Designing a minibinder against a Saccharothrix oxidoreductase

A phenylalanine, with a methionine beside it on a short helix, gave this site a greasy patch amid charged side chains. The target was a TIGR03618 family F420-dependent PPOX class oxidoreductase from Saccharothrix, and the binder was an 80-residue helical miniprotein.

Target sequence: MVGIGMVPETHRDLLDVQTAVLATVGEDGRPQVTATWFYYDAVDDRLKLWLLDNRQKTRNMRANPRVTLFILDPRNQFRTLEIRAEARLAPDPDLVLERRIAPKYGIPDFRMFDGEGDTRSAVTLTVVKVNALDLAPPEWEDVAPR

Starting binder: GVPPVTLAAAGAVALYLIIRLFIDKEKQGSKPTPEELERTIDKARAQFDFVMKNGASAVPPEVFDDDEDQRDILDYLRRH

A model of the two together, with the target as the first chain:
Amino acid sequence: MVGIGMVPETHRDLLDVQTAVLATVGEDGRPQVTATWFYYDAVDDRLKLWLLDNRQKTRNMRANPRVTLFILDPRNQFRTLEIRAEARLAPDPDLVLERRIAPKYGIPDFRMFDGEGDTRSAVTLTVVKVNALDLAPPEWEDVAPR
Amino acid sequence: GVPPVTLAAAGAVALYLIIRLFIDKEKQGSKPTPEELERTIDKARAQFDFVMKNGASAVPPEVFDDDEDQRDILDYLRRH
Repeated sequence: MVGIGMVPETHRDLLDVQTAVLATVGEDGRPQVTATWFYYDAVDDRLKLWLLDNRQKTRNMRANPRVTLFILDPRNQFRTLEIRAEARLAPDPDLVLERRIAPKYGIPDFRMFDGEGDTRSAVTLTVVKVNALDLAPPEWEDVAPR
Repeated sequence: GVPPVTLAAAGAVALYLIIRLFIDKEKQGSKPTPEELERTIDKARAQFDFVMKNGASAVPPEVFDDDEDQRDILDYLRRH
């Protein structure tokens, strides 16, 4: 099973949050953890990133496709979604993916933040394993102390 | 009023773009041409204006997330 079918219904709303944490592992075996924008693409039922080619996280993924995407509910620290995935990188010369991702963030063109000569890769994440945590269900939230 | 974090973010992205141009040219043993500098300044101004209008959350997180870039910027600033 791949795609969002592995993400339980209780946590699928977390795919709409703005920022996730991406863990990658480089050639030296050291993990790198960074914030990333991400997008759920209903066309192929996959999670997508659109990353600068010259970033260490992108080089890590080329060397080791095993990654983890982690989402903390911004309104509930006890609610998290860990997605273990395999990354596949490809060019996006016609900006097909960029045009799908940009509206989520209100950005007309991601290249406005790119430097001279920067290039980007489309990253497709195929889900391998999901761990969904909720230690404080919504009914507890209504009555919990501050 | 503009939130302080928005002004800081707008300034940071614009300044980063300009500093990055100079660092990249220095690594090539060269300097930016007037045309390259003008294009970069125009783009930095567009970034600044966009972030001022849309807030700090409009800045993609990967703009600042490479430790090699951070080291390069700090080394450059120490020299200049």

Every structure and every effect on binding described here came from a computer model's assessment, and none was measured.

At the start, the binder's second helix lay against target M112 and F113. The following loop rested on target A35, T36 and W37, and acidic residues in and beyond it paired with target R55, K57, R59 and R120. Each mutant was built on, and compared with, the best design so far. All swaps were in the binder, and residues are the binder's unless marked as the target's.

Mutant 1. F50Y changed a second-helix ring that lay against target I107, P108, M112 and F113, and A58Q changed a loop residue that grazed target W37, I107 and F113. Predicted binding was essentially unchanged, so the starting design stayed. Q58 hydrogen-bonded to the backbone of target Y105, while Y50 lost touch with target I107. The gain and loss may have cancelled.

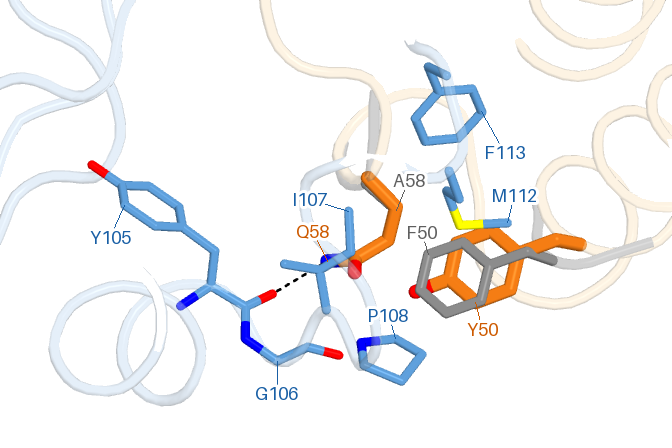
F50Y and A58Q near target Y105, I107, P108, M112 and F113, with old side chains gray, new ones orange and target residues blue. Each close-up shows one of several predicted models, with close polar atoms joined by dashes; only those that persist from model to model count as bonds in the text.

Mutant 2. V63L, D69E and Y76F came together. Loop residue V63 touched target F113 and made a backbone hydrogen bond to target R55. In the third helix, D69 formed a salt bridge with that arginine, and Y76 had no lasting contact. The mutant was predicted to boost binding and became the best design so far. L63 and E69 kept their partners, and R20 gained a salt bridge to target D118. Longer side chains may have fitted better, though no swap was isolated.

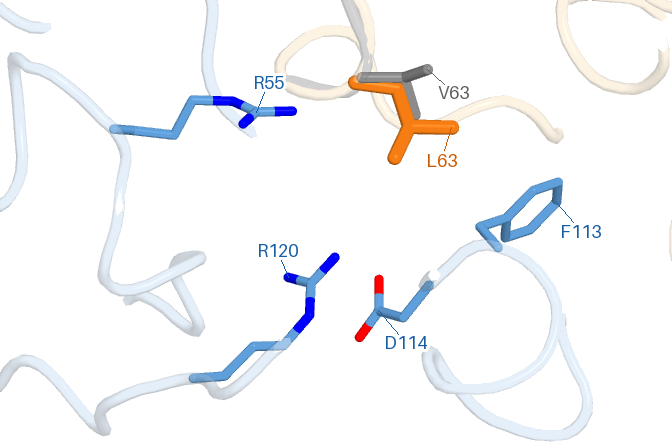
V63L with target R55, F113, D114 and R120.

Mutant 3. L17K replaced a first-helix leucine that brushed target D114 and G115, while T40E and D42E altered second-helix residues with no stable contact. Together they were expected to reduce affinity and were dropped. K17 paired with target D118, but R20 lost that partner, R39 lost target E116, and K43 lost its bond to the target R111 backbone. The new salt bridge apparently did not repay the losses.

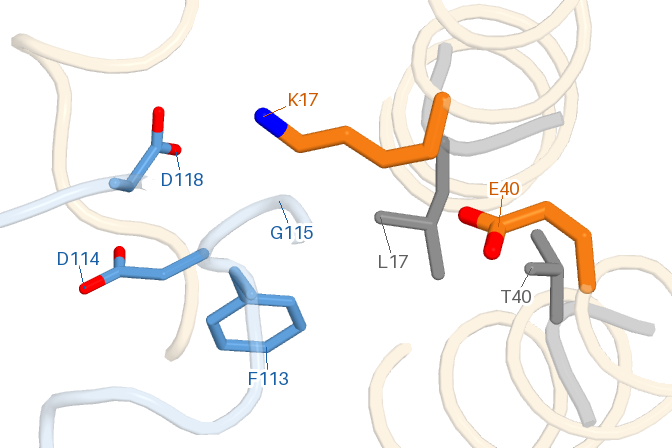
L17K and T40E near target F113, D114, G115 and D118.

Mutant 4. K43L removed a second-helix lysine that lay on target M112 and hydrogen-bonded to the backbone of target R111 and D114. D66N changed a loop residue touching target R55 and bonded to the target Q56 backbone, and E68D shortened one that skimmed target R59. This mutant was inferior by the score and was set aside. L43 hardly reached target M112, and N66 lost the backbone bond. Leucine cannot donate side-chain hydrogen bonds to carbonyls, which plausibly explained part of the decline.

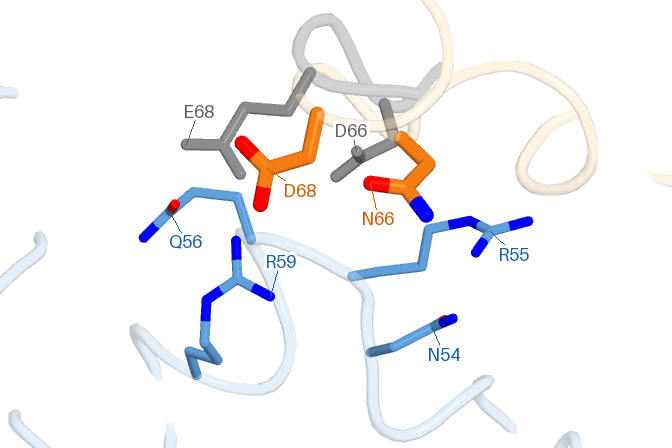
D66N and E68D beside target N54, R55, Q56 and R59.

Mutant 5. L17K, at the leucine near target D114 and G115, was paired with Q47S, at a second-helix glutamine bonded to the target M112 backbone. Expected affinity stayed about level, and neither swap was adopted. S47 kept that bond and nestled against the methionine. K17 bonded to the backbone of target R111 and D114, but K43 let go of target R111 and M112, suggesting that the lysines competed for one spot.

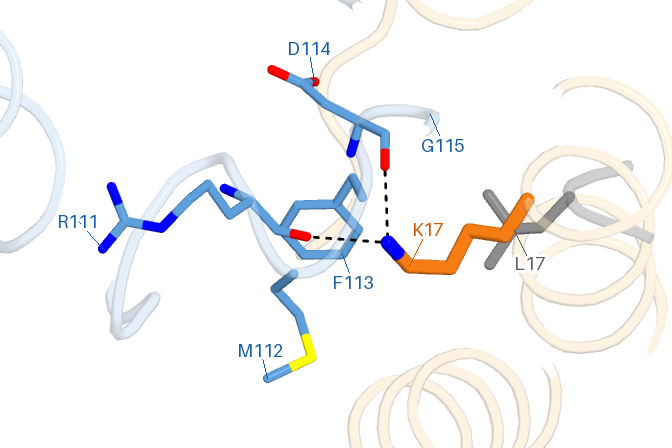
L17K with target R111 through G115.

Mutant 6. V13I enlarged a first-helix residue without a regular partner. E62D shortened a loop residue that had a salt bridge to target R120 and a backbone bond to target R55, and E69L removed an acid paired with target R55. The trio was expected to enhance affinity and was carried forward. D62 now lay against target K57 in a salt bridge, while I13 grazed target F113 and L69 grazed target R55. The shorter acid may have suited the lysine, and the bridge from position 69 seemed dispensable.

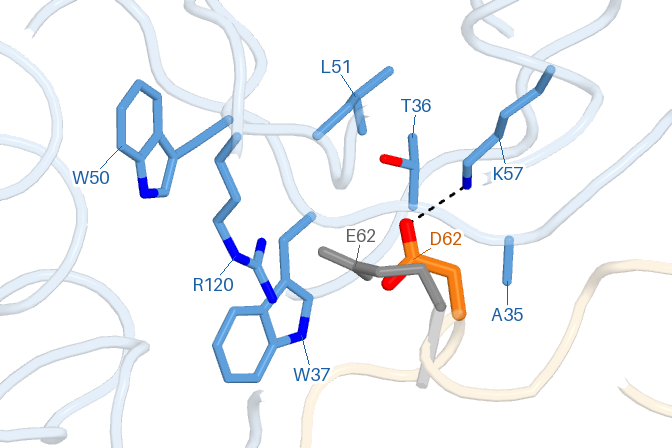
E62D among target A35, T36, W37, L51, K57 and R120.

Mutant 7. K43E reversed the charge of the lysine holding target R111, M112 and D114, and A58N replaced an alanine lightly touching target W37, Y105, I107 and F113. The pair was predicted to diminish binding sharply and was discarded. N58 bonded to the target Y105 backbone, but E43 had no lasting contact. Since a similar bond from position 58 had accompanied no change in mutant 1, the likelier culprit was an acid facing backbone carbonyls.

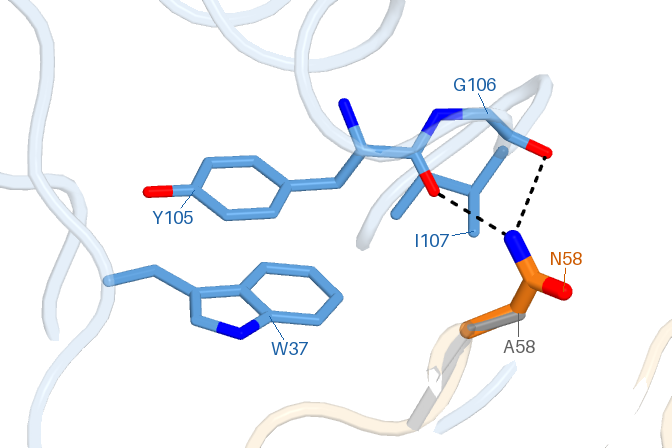
A58N near target W37, Y105, G106 and I107.

Mutant 8. L17K was combined with V51I in the second helix. L17 skimmed target M112 through G115, and V51 only just met target F113. By the score the mutant was inferior, and it was not kept. I51 came no closer, while K17 bonded to the backbone of target M112 and D114. K43 again lost target R111 and M112, and Y16 lost a hydrogen bond to target R55, so the added lysine may have unsettled its neighbors.

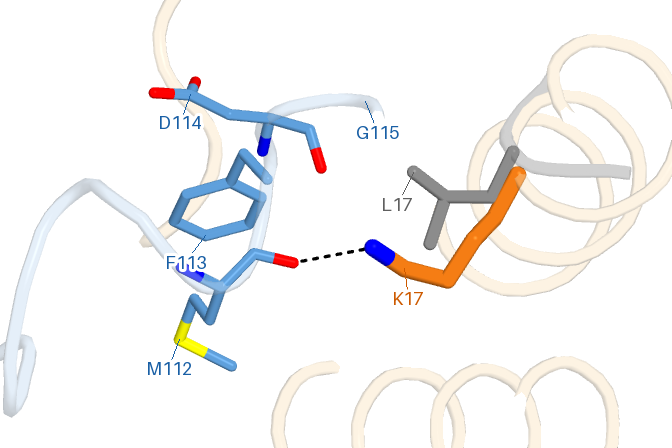
L17K against target M112, F113, D114 and G115.

Mutant 9. I13V joined L17K and V51I, all at residues that lightly touched target F113. A reduction in affinity was expected, leaving mutant 6 as the best design so far. V13 and I51 both settled onto that ring, and K17 bonded to the target D114 backbone. However, Y16 lost target R55 and R39 lost target E116, which perhaps outweighed the closer packing.

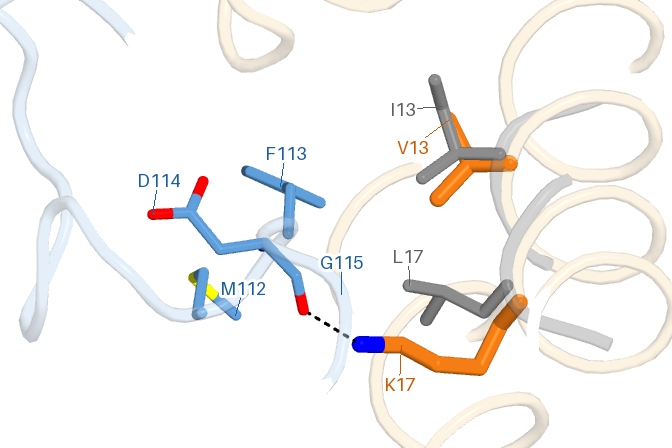
L17K and I13V near target M112 through G115.

Mutant 10. R20D replaced a first-helix arginine that paired with target D118 while sitting near the like charge of target R55. D62N neutralized the partner of target K57. The mutant was far inferior by the score and was abandoned. D20 now faced target D118 acid to acid, and N62 only brushed its surroundings. Both positions had lost their salt bridges, and either could have driven the fall.

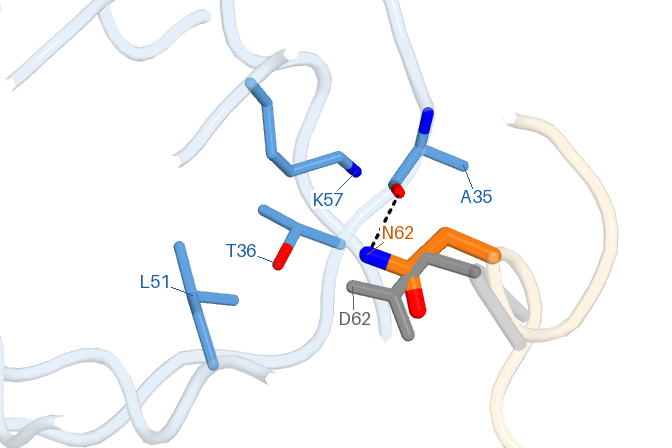
D62N with target A35, T36, L51 and K57.

Mutant 11. G11V changed a first-helix glycine with no stable contact, and Q47S shortened the glutamine now resting on target M112 and F113. These swaps were predicted to boost binding, and both were kept. S47 bonded to the target M112 backbone and touched target F113, and I13, L17 and V51 closed in on that ring. Serine may have made room for them, although V11, still away from the target, could have helped by stiffening the helix.

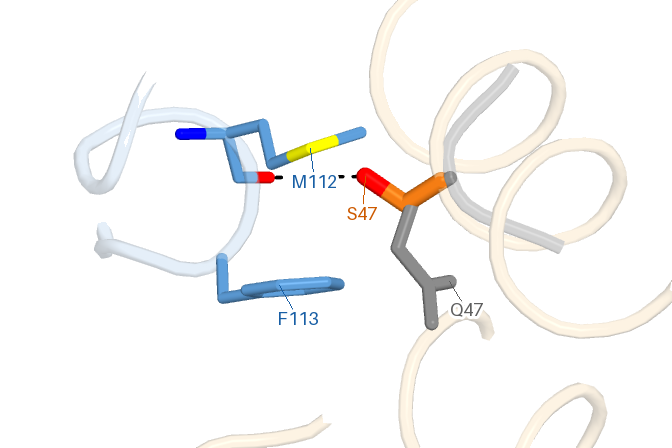
Q47S beside target M112 and F113.

Mutant 12. D24A in the first helix and F48M in the second changed residues that had no regular hold on the target. The result was superior by the score and became the best design so far. A24 and L21 lay against target E116, R20 reached target G115, and E68 paired with target R59, while M48 remained out of contact. Removing an acid probably let the helix approach the acidic target loop, though F48M may have contributed.

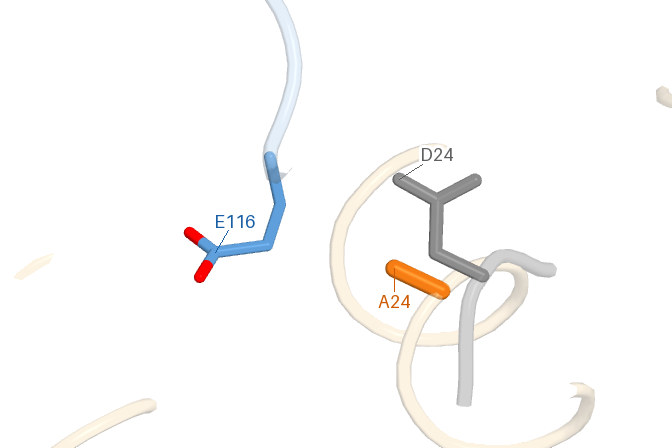
D24A next to target E116.

Mutant 13. L17K replaced a leucine now seated on target F113, while M52L in the second helix and D67P in the third changed residues without lasting contacts. A large drop in affinity was expected, and the swaps were dropped. K17 bonded to the backbone of target R111 and D114, as K43 lost target R111 and L21 lost target E116. Lysine competition was again plausible, and proline may have strained the neighboring loop.

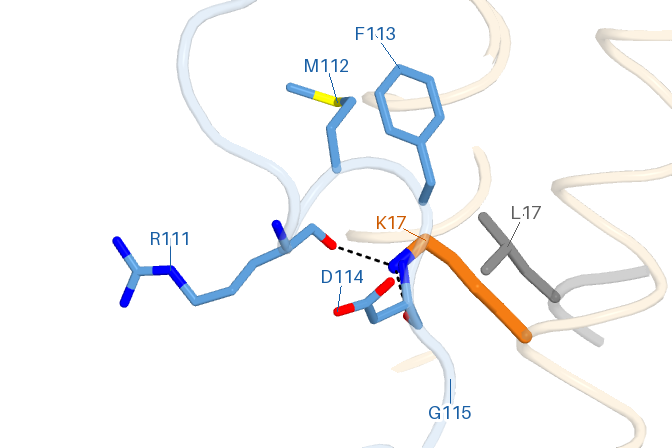
L17K alongside target R111 through G115.

Mutant 14. I13V and L17K altered first-helix residues that both rested on target F113. They were predicted to diminish binding and were not adopted. Both new side chains still touched the ring, but K17 again took over the bond from K43 to target R111, and L21 left target E116. The rearrangement, more than any lost ring contact, seemed the likely cost.

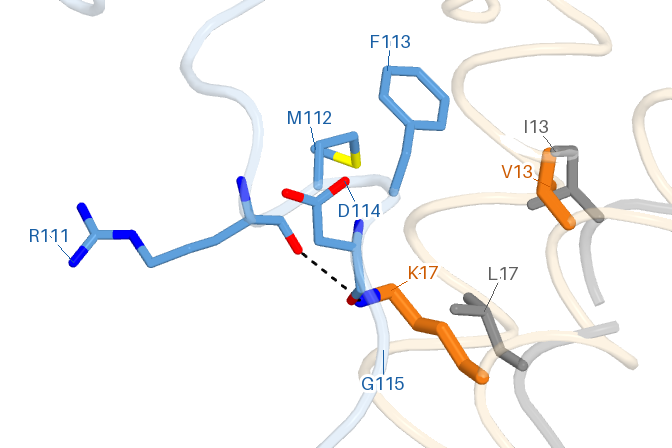
L17K and I13V with target R111 through G115.

Mutant 15. L17K, at the leucine on target F113, was tried with D67P, at an aspartate with no firm partner. The score rated this mutant far inferior, so the best design so far stood. K17 bonded to the backbone of target R111 and D114, K43 lost target R111 and M112, and P67 grazed target Q32. Mutant 13's steep fall thus recurred without M52L, and the milder result of mutant 14 suggested an added cost from proline.

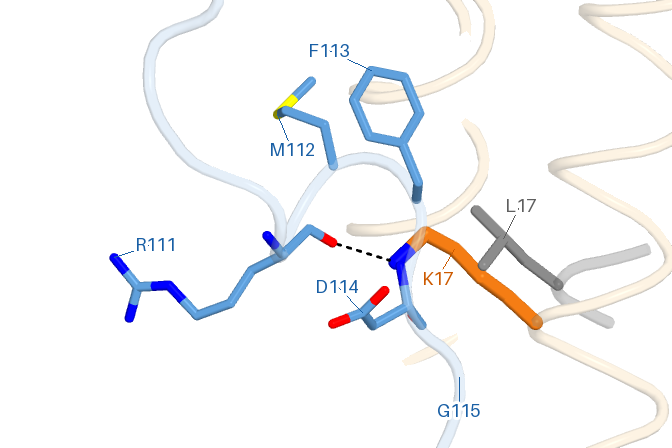
L17K near target R111, M112, F113, D114 and G115.

Mutant 16. R20Q neutralized the arginine that touched target G115, paired with target D118 and sat near target R55. D42E lengthened an acid with no stable contact. The pair was expected to reduce affinity and was set aside. Q20 kept target G115 and bonded to the target E116 backbone, but the salt bridge vanished and L17 left target F113. That bridge was probably worth more than relief from the nearby positive charge.

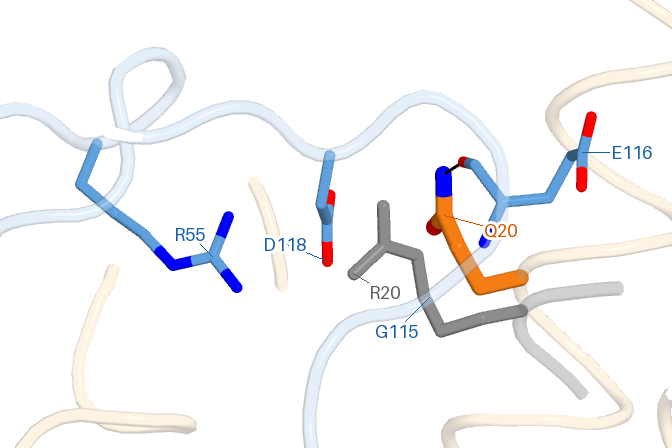
R20Q among target R55, G115, E116 and D118.

Mutant 17. L17K and R20Q together changed the leucine on target F113 and the arginine paired with target D118. Binding was predicted to diminish greatly, and neither swap was retained. Q20 touched only target G115. K17 left the ring and bonded to the backbone of target R111 and D114, while K43 lost those bonds and its hold on target M112. Disruption at both sites likely added up.

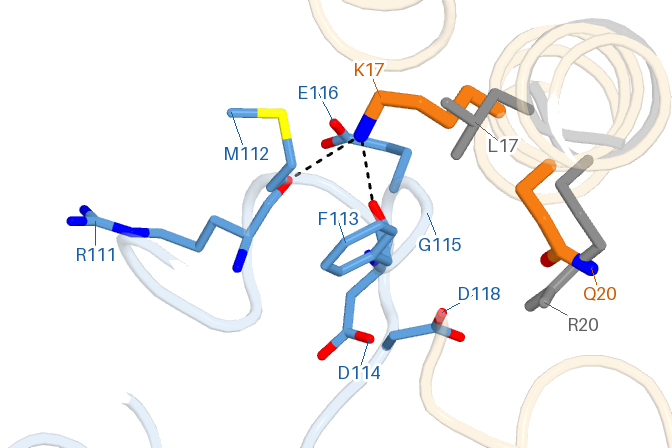
L17K and R20Q with target R111 through E116, and D118.

Mutant 18. R20Q, at the partner of target D118, was accompanied by I23V, at a first-helix residue lacking a regular contact. This mutant was far inferior by the score and was discarded. Q20 lay against target G115 and E116 and bonded to the latter's backbone, but the salt bridge and the contact of L17 with target F113 were gone. V23 stayed clear of the target, so the contacts did not explain a steeper fall than in mutant 16.

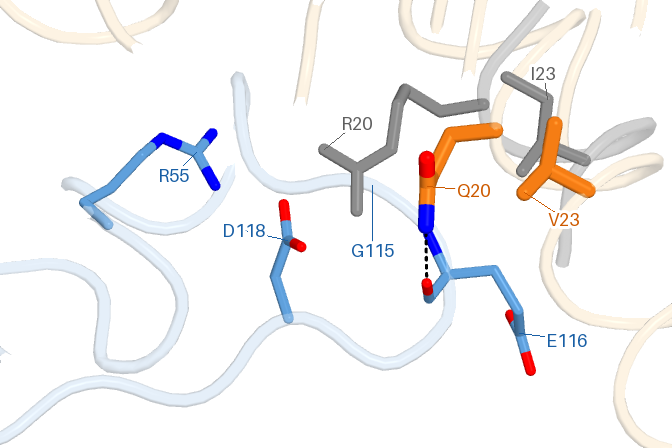
R20Q and I23V, with target R55, G115, E116 and D118.

Mutant 19. S30R, in the loop after the first helix, and T40E, in the second helix, put charges at positions without stable contacts. Predicted binding hardly moved, and the swaps were not taken up. R30 found no partner and E40 sat near the like charge of target E116, while K25 gained a salt bridge to that glutamate. Attraction and repulsion may have balanced.

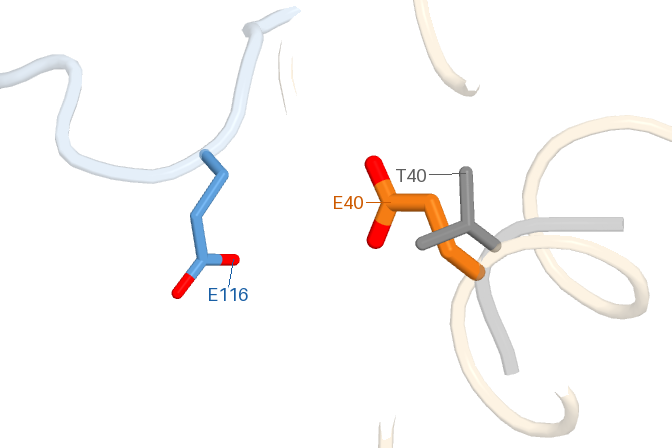
T40E near target E116.

The best design overall was mutant 12, far superior to the start by the score, with a confidently modelled interface. It carried G11V, V13I, D24A, Q47S, F48M, E62D, V63L, D69L and Y76F.

Final binder: GVPPVTLAAAVAIALYLIIRLFIAKEKQGSKPTPEELERTIDKARASMDFVMKNGASAVPPDLFDDDELQRDILDFLRRH

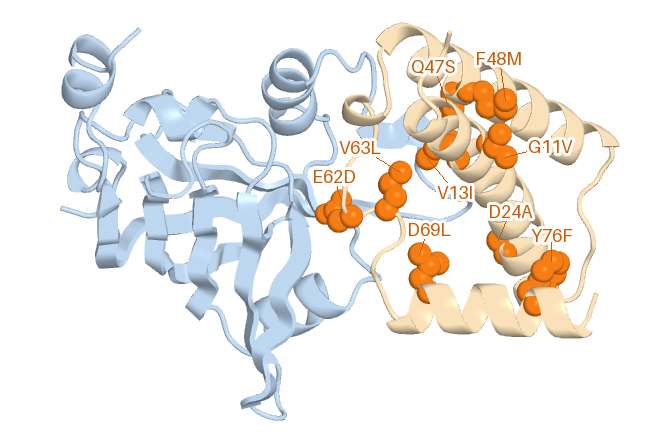
The final complex, with the target pale blue, the binder pale orange and side chains that differ from the start as orange spheres.

The predictions favored surrounding target F113 with nonpolar side chains, here I13, L17, V51, P60 and L63, with a small serine at position 47 bonded to the target M112 backbone. F50 covered target I107, P108 and M112, and P61 rested on target A35, T36 and W37, although the prolines were never varied.

Around that patch, they favored lysine at position 43 for the backbone of target R111 and D114, arginine at 20 for target D118, and uncharged residues at 21 and 24 against target E116. Acids suited the basic side of the site, with D62 at target K57, D66 at target R55 and E68 at target R59.

Because swaps always came in groups, single-position preferences remained inferences. The predictions argued against replacing K43 or R20, neutralizing D62, or placing proline at 67. They also disfavored lysine at 17, which never appeared in an improved mutant and whose new bonds usually came at the expense of K43.